# Mutating a nanobody against a DUF493 protein

The target is a DUF493 domain-containing protein from Phycisphaerae.

Target sequence, possibly a single domain: MNNEMSSARPNFEYPCAWGYSLIAGQESHIHLAIRQTFGQHPVQIGELRKSSGGRWCAVNVDTTVTDESQRKSFLETLRKCVGIRYVL

Starting nanobody, numbered sequentially along the chain: QVQLVESGGGLVQAGGSLRLSCAASGIISSIPLMGWYRQAPGKERELVAGIFFEDDDTYYADSVKGRFTISRDNAKNTVYLQMNSLKPEDTAVYYCAALSNGYDYAAYWGQGTQVTVSS

Predicted starting complex, target first:
């Protein structure tokens, strides 16, 4: 869910839209990770999805990133947040 | 580097079935999560289904629950999407995605396969 895959030739785009899928065992950890990572940076938070067995929650977070450094910094910070199992 | 190869797309009449396959190959350490997304013309990419390799738990978009089933081959990094009771609104390019948390902890995407459901 990082940059949308395309068969078209890639170009640098900045600022550009970017999305993260956060996967955790508890919804509260997802909300905490969003606050810790983005702060006042604008985000659109999608609907919670739960796995069929109920072990996992997933939320998509869409935002705008100003450059590659910010995009990677958001990703790295999300991955270190308590309770976040995967960031896609 | 992980490479994803999708297959199984095509043209089918409404009410019909298709089975998509996605095989992950290349330098593989582990793939804990694979799934399917779709994108119809003029619409945003939508998550369709996913499967966690750790426990085989799955999740589905509400629009496909009861009609689509994601599964995997126990032996390999391959997932399938069985699509039954297809509707014209299922028409889209379907993309396989995989998360690697081995070497580079990166998401990988396939080239996409077209599914067209005629009424």

All structures and binding effects here come from computation, not experiment.

## 1. Asp57Tyr + Leu99Asn

What happens if the nanobody trades an acid for a ring in CDR2 and a hydrophobic residue for an amide in CDR3? Computed binding goes down. Neither the start nor this mutant has a reliable placement on the target, so contacts cannot tell us why. The start remains the working design.

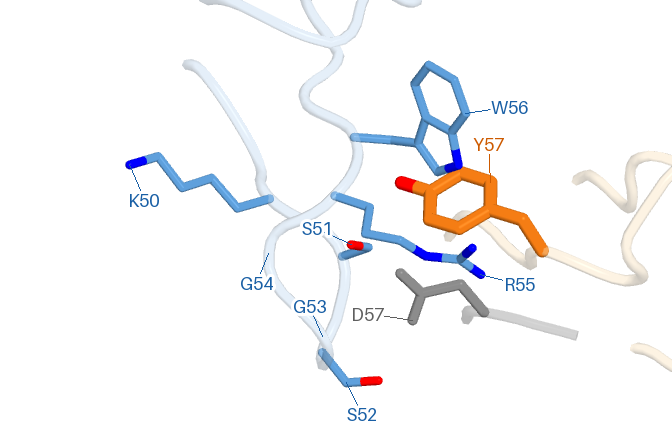
Asp57Tyr near target residues Lys50 to Trp56, with the old side chain gray, the new one orange and the target's residues blue. Only one of the repeated predictions is pictured each time, with dashes for its possible hydrogen bonds; only those that persist from model to model count as bonds in the text.

## 2. Phe52Glu

Would a negative charge serve better than a ring at this CDR2 position? The modelled interaction gets weaker. Glutamate is harder to bury than phenylalanine, but with no trustworthy pose we cannot say that burial is the problem.

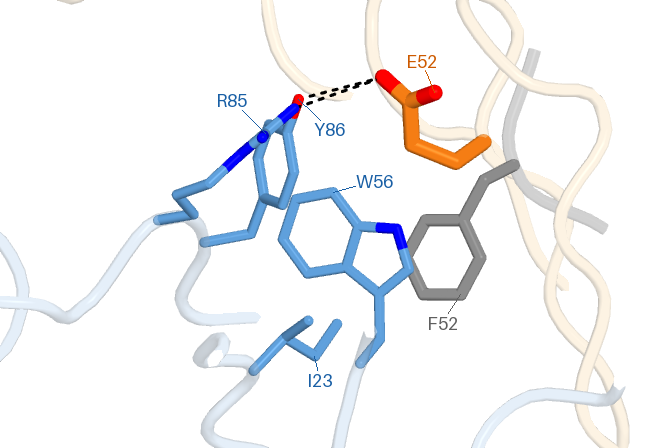
Phe52Glu with the target's Ile23, Trp56, Arg85 and Tyr86.

## 3. Thr58Ile + Tyr105Leu

How about replacing hydroxyl-bearing residues in CDR2 and CDR3 with aliphatic ones? The pair is predicted to impair binding. Both side chains lose the ability to hydrogen-bond, though the pose is too uncertain to identify any lost partner.

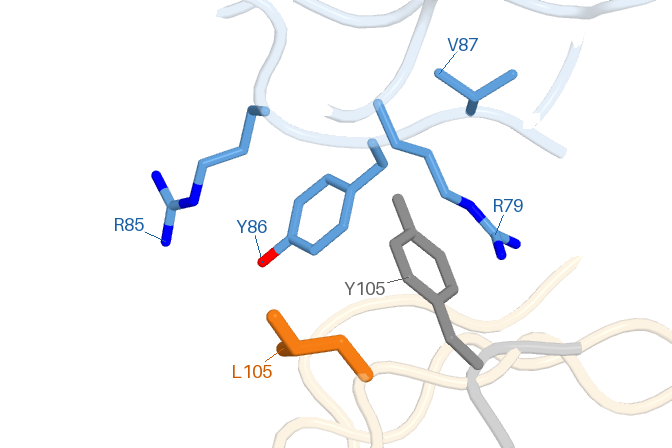
Tyr105Leu near the target's Arg79 and Arg85 to Val87.

## 4. Asp55Tyr + Tyr105Leu

Suppose Tyr105Leu comes with a new tyrosine in CDR2 instead? The modelled interface deteriorates. The nanobody still has no dependable position, and the two effects cannot be separated.

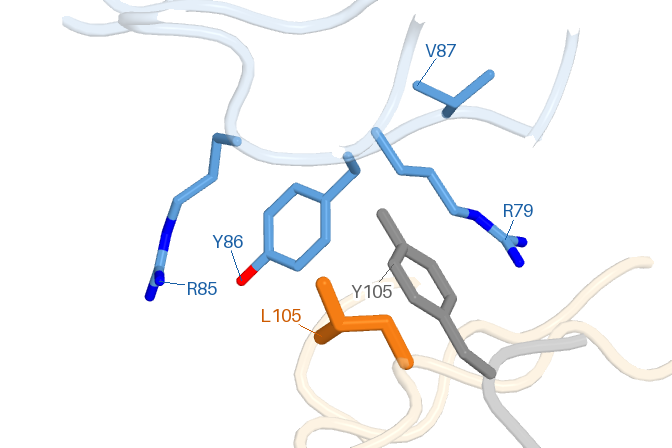
Tyr105Leu beside the target's Arg79, Arg85, Tyr86 and Val87.

## 5. Tyr105Leu

And what does Tyr105Leu do by itself? Computed binding goes down. This mutation is thus unfavorable even alone, although the uncertain pose offers no structural reason.

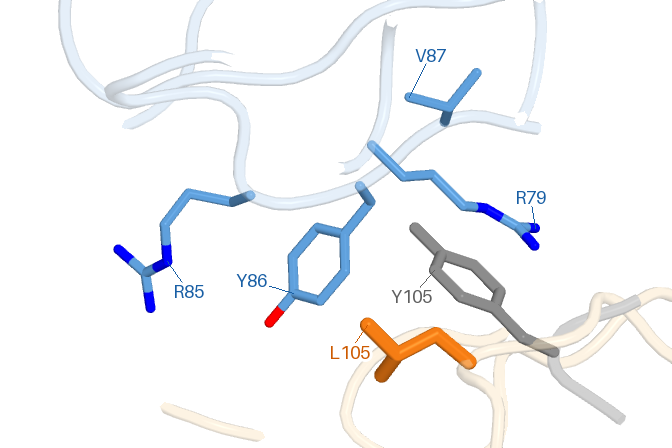
Tyr105Leu with target residues Arg79 and Arg85 to Val87.

## 6. Leu33Phe + Ala107Gln

Do larger side chains in CDR1 and CDR3 help? The modelled interaction gets weaker, again without a credible pose to explain it. The working design is still the starting sequence.

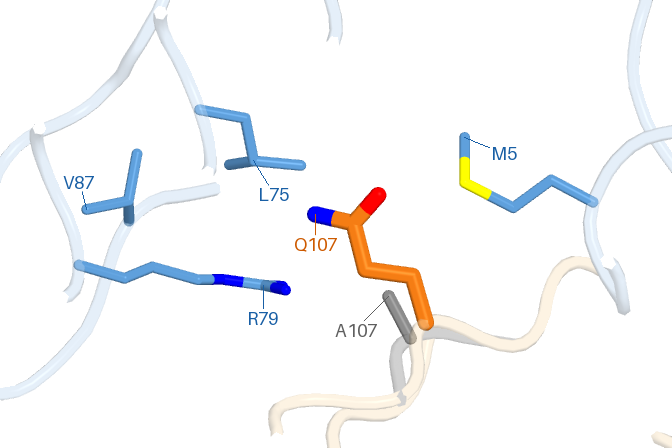
Ala107Gln near the target's Met5, Leu75, Arg79 and Val87, with the earlier binder overlaid on the mutant's pose.

## 7. Asn101Glu + Ala107Val

What if CDR3 gains an acid and a small branched side chain? Computed binding goes up sharply, and a well-defined pose appears. The nanobody's Glu101 forms a salt bridge with target Arg85 and rests against Tyr86, while its Val107 packs against target Leu88.

These target residues share a strand, and matching its charge and hydrophobic surface together plausibly anchors the loop. Neither mutation can take the credit alone. Both enter the working design.

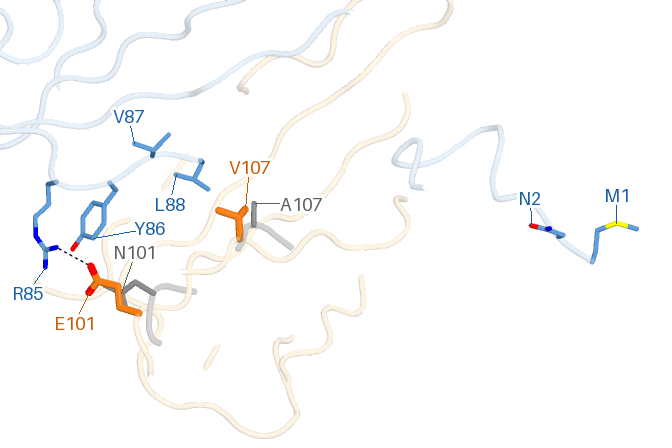
Asn101Glu + Ala107Val with the target's Met1, Asn2 and Arg85 to Leu88.

## 8. Leu33Glu + Tyr105Asn

How does this interface respond to more polar residues in CDR1 and CDR3? It deteriorates badly in the model, and the pose becomes unreliable. In the working design, Leu33 lies against target Tyr86 and Leu88, a greasy setting for a carboxylate. The nanobody's Tyr105 leans on target Arg79 and hydrogen-bonds to the backbone of Val87, a span probably too long for asparagine. Either mutation could be responsible.

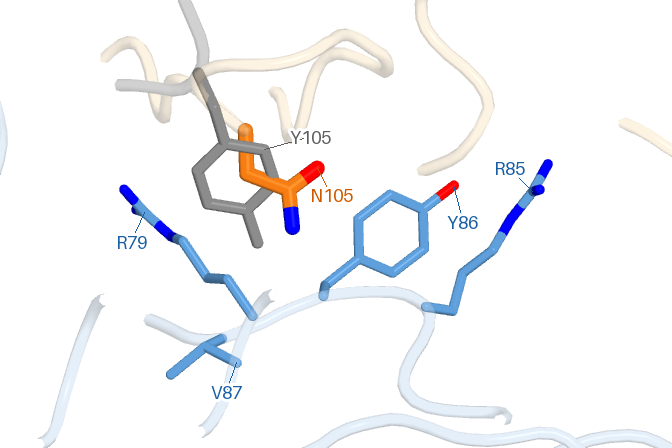
Tyr105Asn near the target's Arg79, Arg85, Tyr86 and Val87.

## 9. Tyr105Leu

Does Tyr105Leu behave differently now that the working design has a defined pose? It is predicted to impair binding severely, and that definition is lost. Leucine is hydrophobic, but has neither a flat ring to lay against target Arg79 nor a hydroxyl for the Val87 backbone. Hydrophobicity alone seems insufficient here.

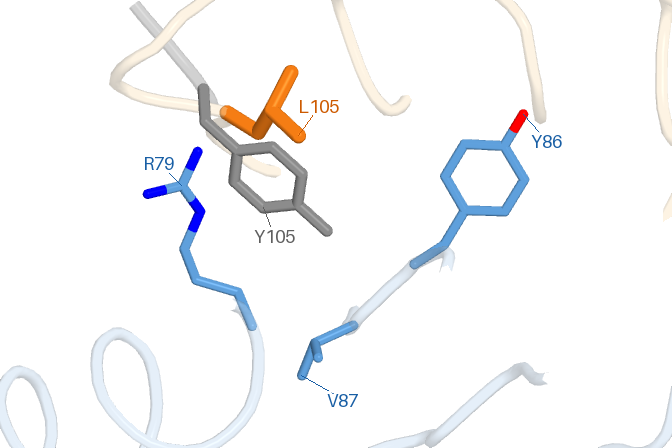
Tyr105Leu overlaid on the earlier design's pose, with the target's Arg79, Tyr86 and Val87.

## 10. Phe52Trp + Asp57Gln

What about a larger ring and a neutral amide in CDR2? The modelled interaction gets much weaker, leaving no reliable pose. The nanobody's Phe52 normally nestles against target Ile23, Trp56 and Tyr86, where tryptophan may be too bulky. Its Asp57 hydrogen-bonds to target Ser51 and the backbone of Ser52 and Gly53, a loop that glutamine may hold less well than a carboxylate does.

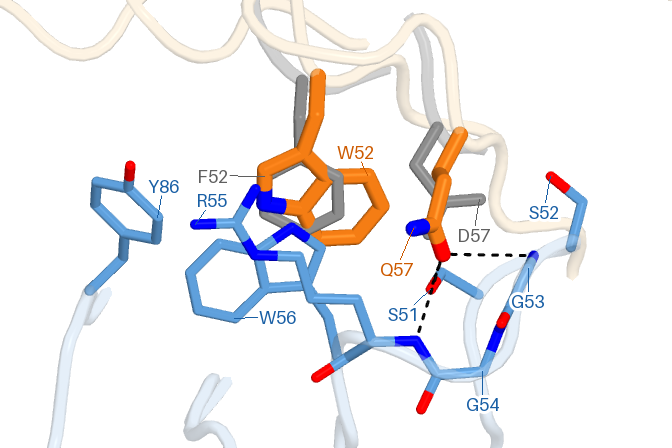
Phe52Trp + Asp57Gln with the target's Ser51 to Trp56 and Tyr86.

## 11. Pro32Ser

What follows when a rigid CDR1 proline becomes serine? The modelled interface improves. The new residue does not explain this directly, since it only grazes the target Tyr86 that proline packed against.

Elsewhere, the nanobody's Glu54 and Asp55 gain hydrogen bonds to target Tyr86 and Trp56, respectively, and its Tyr37 reaches target Leu88. Its Tyr59 loses contact with target Ile23, as does its Glu101 with Tyr86. A freer backbone may let the loops settle differently. Ser32 joins the working design.

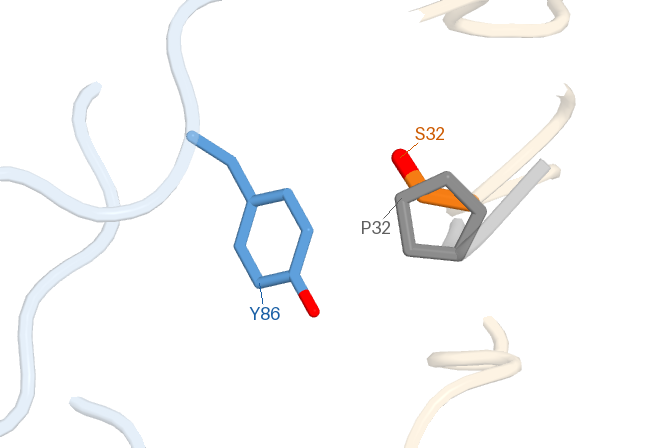
Pro32Ser beside the target's Tyr86.

## 12. Tyr105Arg

Can a long, positively charged side chain stand in for this CDR3 tyrosine? Computed binding goes down steeply. The nanobody's Arg105 hydrogen-bonds to target Arg79 through its own backbone, but the packing there and the bond to Val87 are gone. It also puts a positive charge near Arg79, which probably adds repulsion.

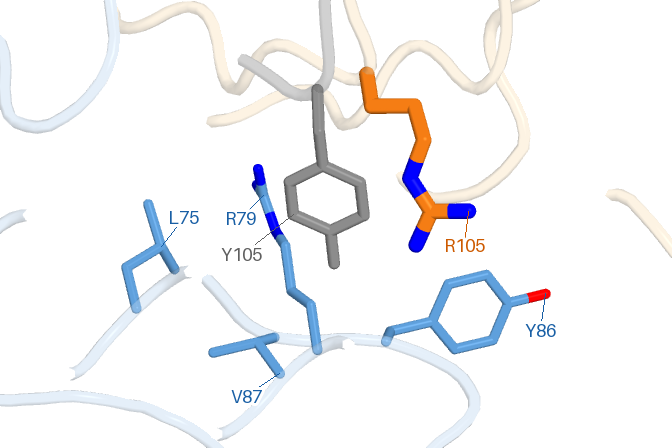
Tyr105Arg with the target's Leu75, Arg79, Tyr86 and Val87.

## 13. Asp55Trp + Asp57Gln

What happens when both these CDR2 acids become neutral? The modelled interface deteriorates greatly, and the pose is no longer dependable. The working design's Asp55 forms a salt bridge with target Arg55 and a hydrogen bond with Trp56, while its Asp57 bonds to target Ser51 through Gly53. Tryptophan cannot supply that salt bridge. This target loop appears to favor acidic partners, though neither mutation is isolated.

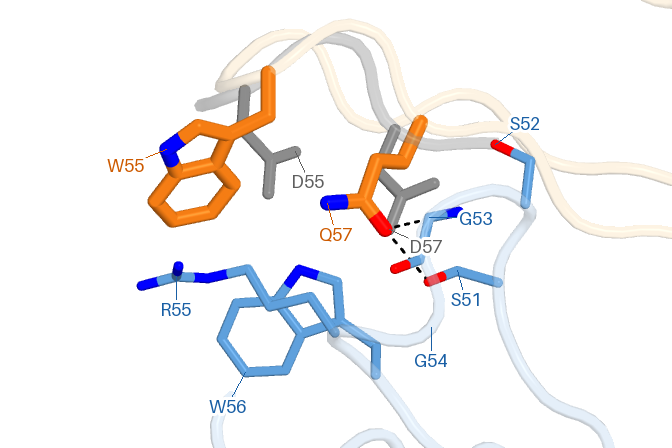
Asp55Trp + Asp57Gln along the target's Ser51 to Trp56.

## 14. Leu33Val

Does it matter if this CDR1 side chain shrinks by a carbon? The modelled interaction gets stronger. Valine keeps leucine's contacts with target Tyr86 and Leu88, and the nanobody's Leu99 now reaches Leu88 too. The smaller residue may let the hydrophobic cluster close more snugly. Val33 is carried forward.

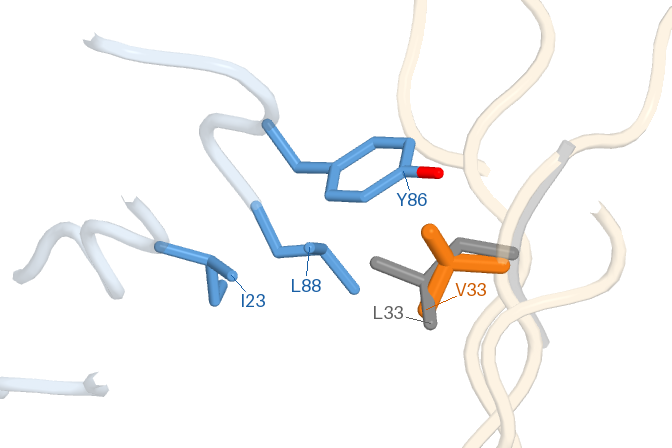
Leu33Val with the target's Ile23, Tyr86 and Leu88.

## 15. Tyr105Lys

How does the slimmer, flexible lysine fare in place of Tyr105? It is predicted to impair binding greatly. Like arginine, it bonds to target Arg79 through its backbone while giving up tyrosine's packing and the Val87 bond. The nanobody's Val33 also slips off target Leu88, and its Arg45 picks up a contact with target Met1. Leucine, arginine and lysine all falling short suggests that the loss of the ring and hydroxyl matters beyond any charge effect.

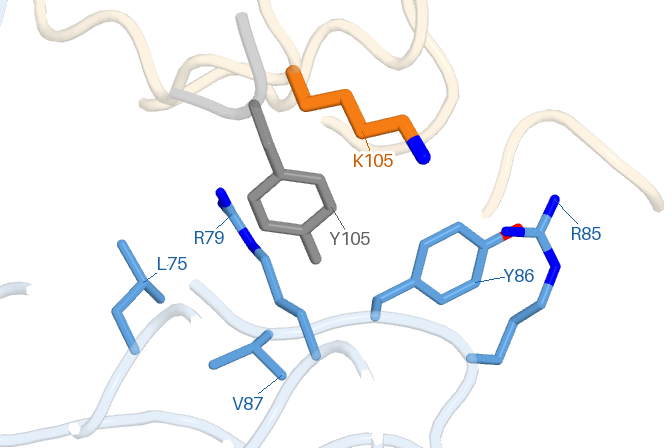
Tyr105Lys near the target's Leu75, Arg79 and Arg85 to Val87.

## 16. Phe52Ile + Asp57Glu

What if CDR2 takes a smaller hydrophobic residue and a longer acid? Computed binding goes up. The nanobody's Ile52 keeps target Trp56 and Tyr86 but lets go of Ile23. Its Glu57 retains the hydrogen bond to target Ser51 and now bonds to the backbone of Gly53, Gly54 and Arg55, where aspartate reached Ser52 and Gly53.

The nanobody's Tyr59 shifts from target Arg49 to Ile23, its Tyr60 backbone bonds to Arg49, and its Ser32 settles against target Tyr86. Extra reach with the charge preserved may suit the target loop, but the gain belongs to the pair. Both enter the working design.

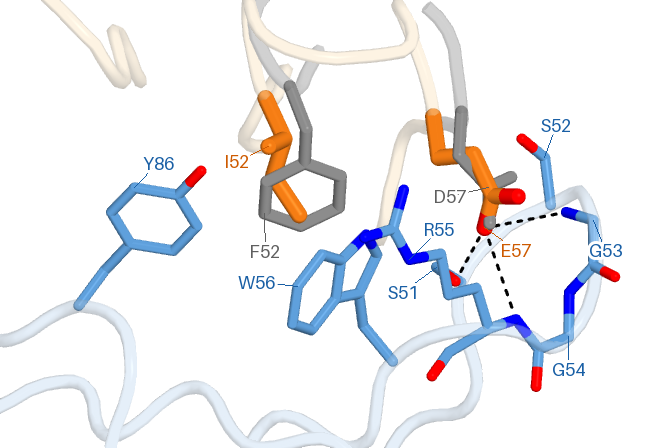
Phe52Ile + Asp57Glu with the target's Ser51 to Trp56 and Tyr86.

## 17. Val33Tyr

Would an aromatic ring suit position 33 in CDR1? The modelled interaction gets weaker. Tyrosine keeps target Leu88 and reaches Ile23, but loses Tyr86, and the nanobody's Trp109 comes away from target Trp18. The ring probably crowds a spot that fits valine better than leucine, so Val33 stays.

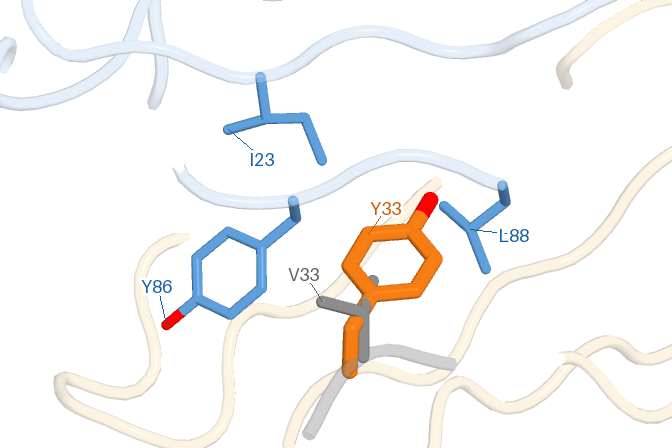
Val33Tyr with the target's Ile23, Tyr86 and Leu88.

## What this target wants from a binder

The best design is mutant 16, carrying Pro32Ser + Leu33Val + Phe52Ile + Asp57Glu + Asn101Glu + Ala107Val. Its pose is well defined and its computed binding is far above that of the start.

Its sequence: QVQLVESGGGLVQAGGSLRLSCAASGIISSISVMGWYRQAPGKERELVAGIIFEDDETYYADSVKGRFTISRDNAKNTVYLQMNSLKPEDTAVYYCAALSEGYDYAVYWGQGTQVTVSS

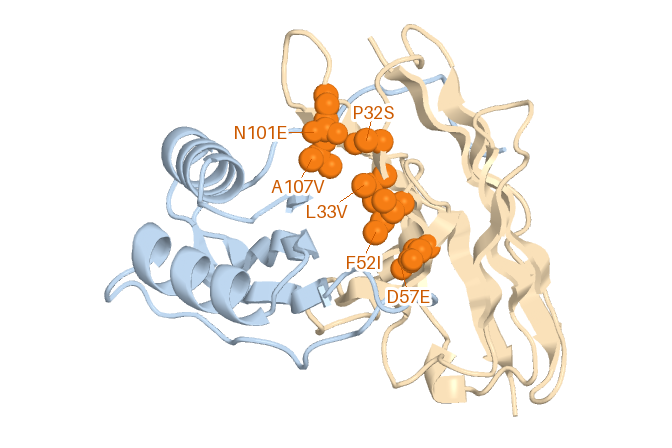
The whole final complex, with the target pale blue, the binder pale orange and side chains that differ from the start as orange spheres.

The predictions favor compact hydrophobic side chains around the target's Tyr86 and Leu88, supplied by the nanobody's Val33, Ile52, Leu99 and Val107, with serine preferred to proline at 32. Around this core they favor acids. Nanobody Glu101 pairs with target Arg85, Asp55 with target Arg55, and Glu54 with both, while Glu57 grips the target's Ser51 to Trp56 loop. At nanobody position 105 they favor tyrosine, which packs against the target's helical Leu75 and Arg79 and bonds to the Val87 backbone.

The predictions argue against leucine or a positive charge at 105, and against tyrosine at 33. On the less certain evidence of paired mutations, they also disfavor a charge at 33, tryptophan at 52, and removing the acids at 55 and 57.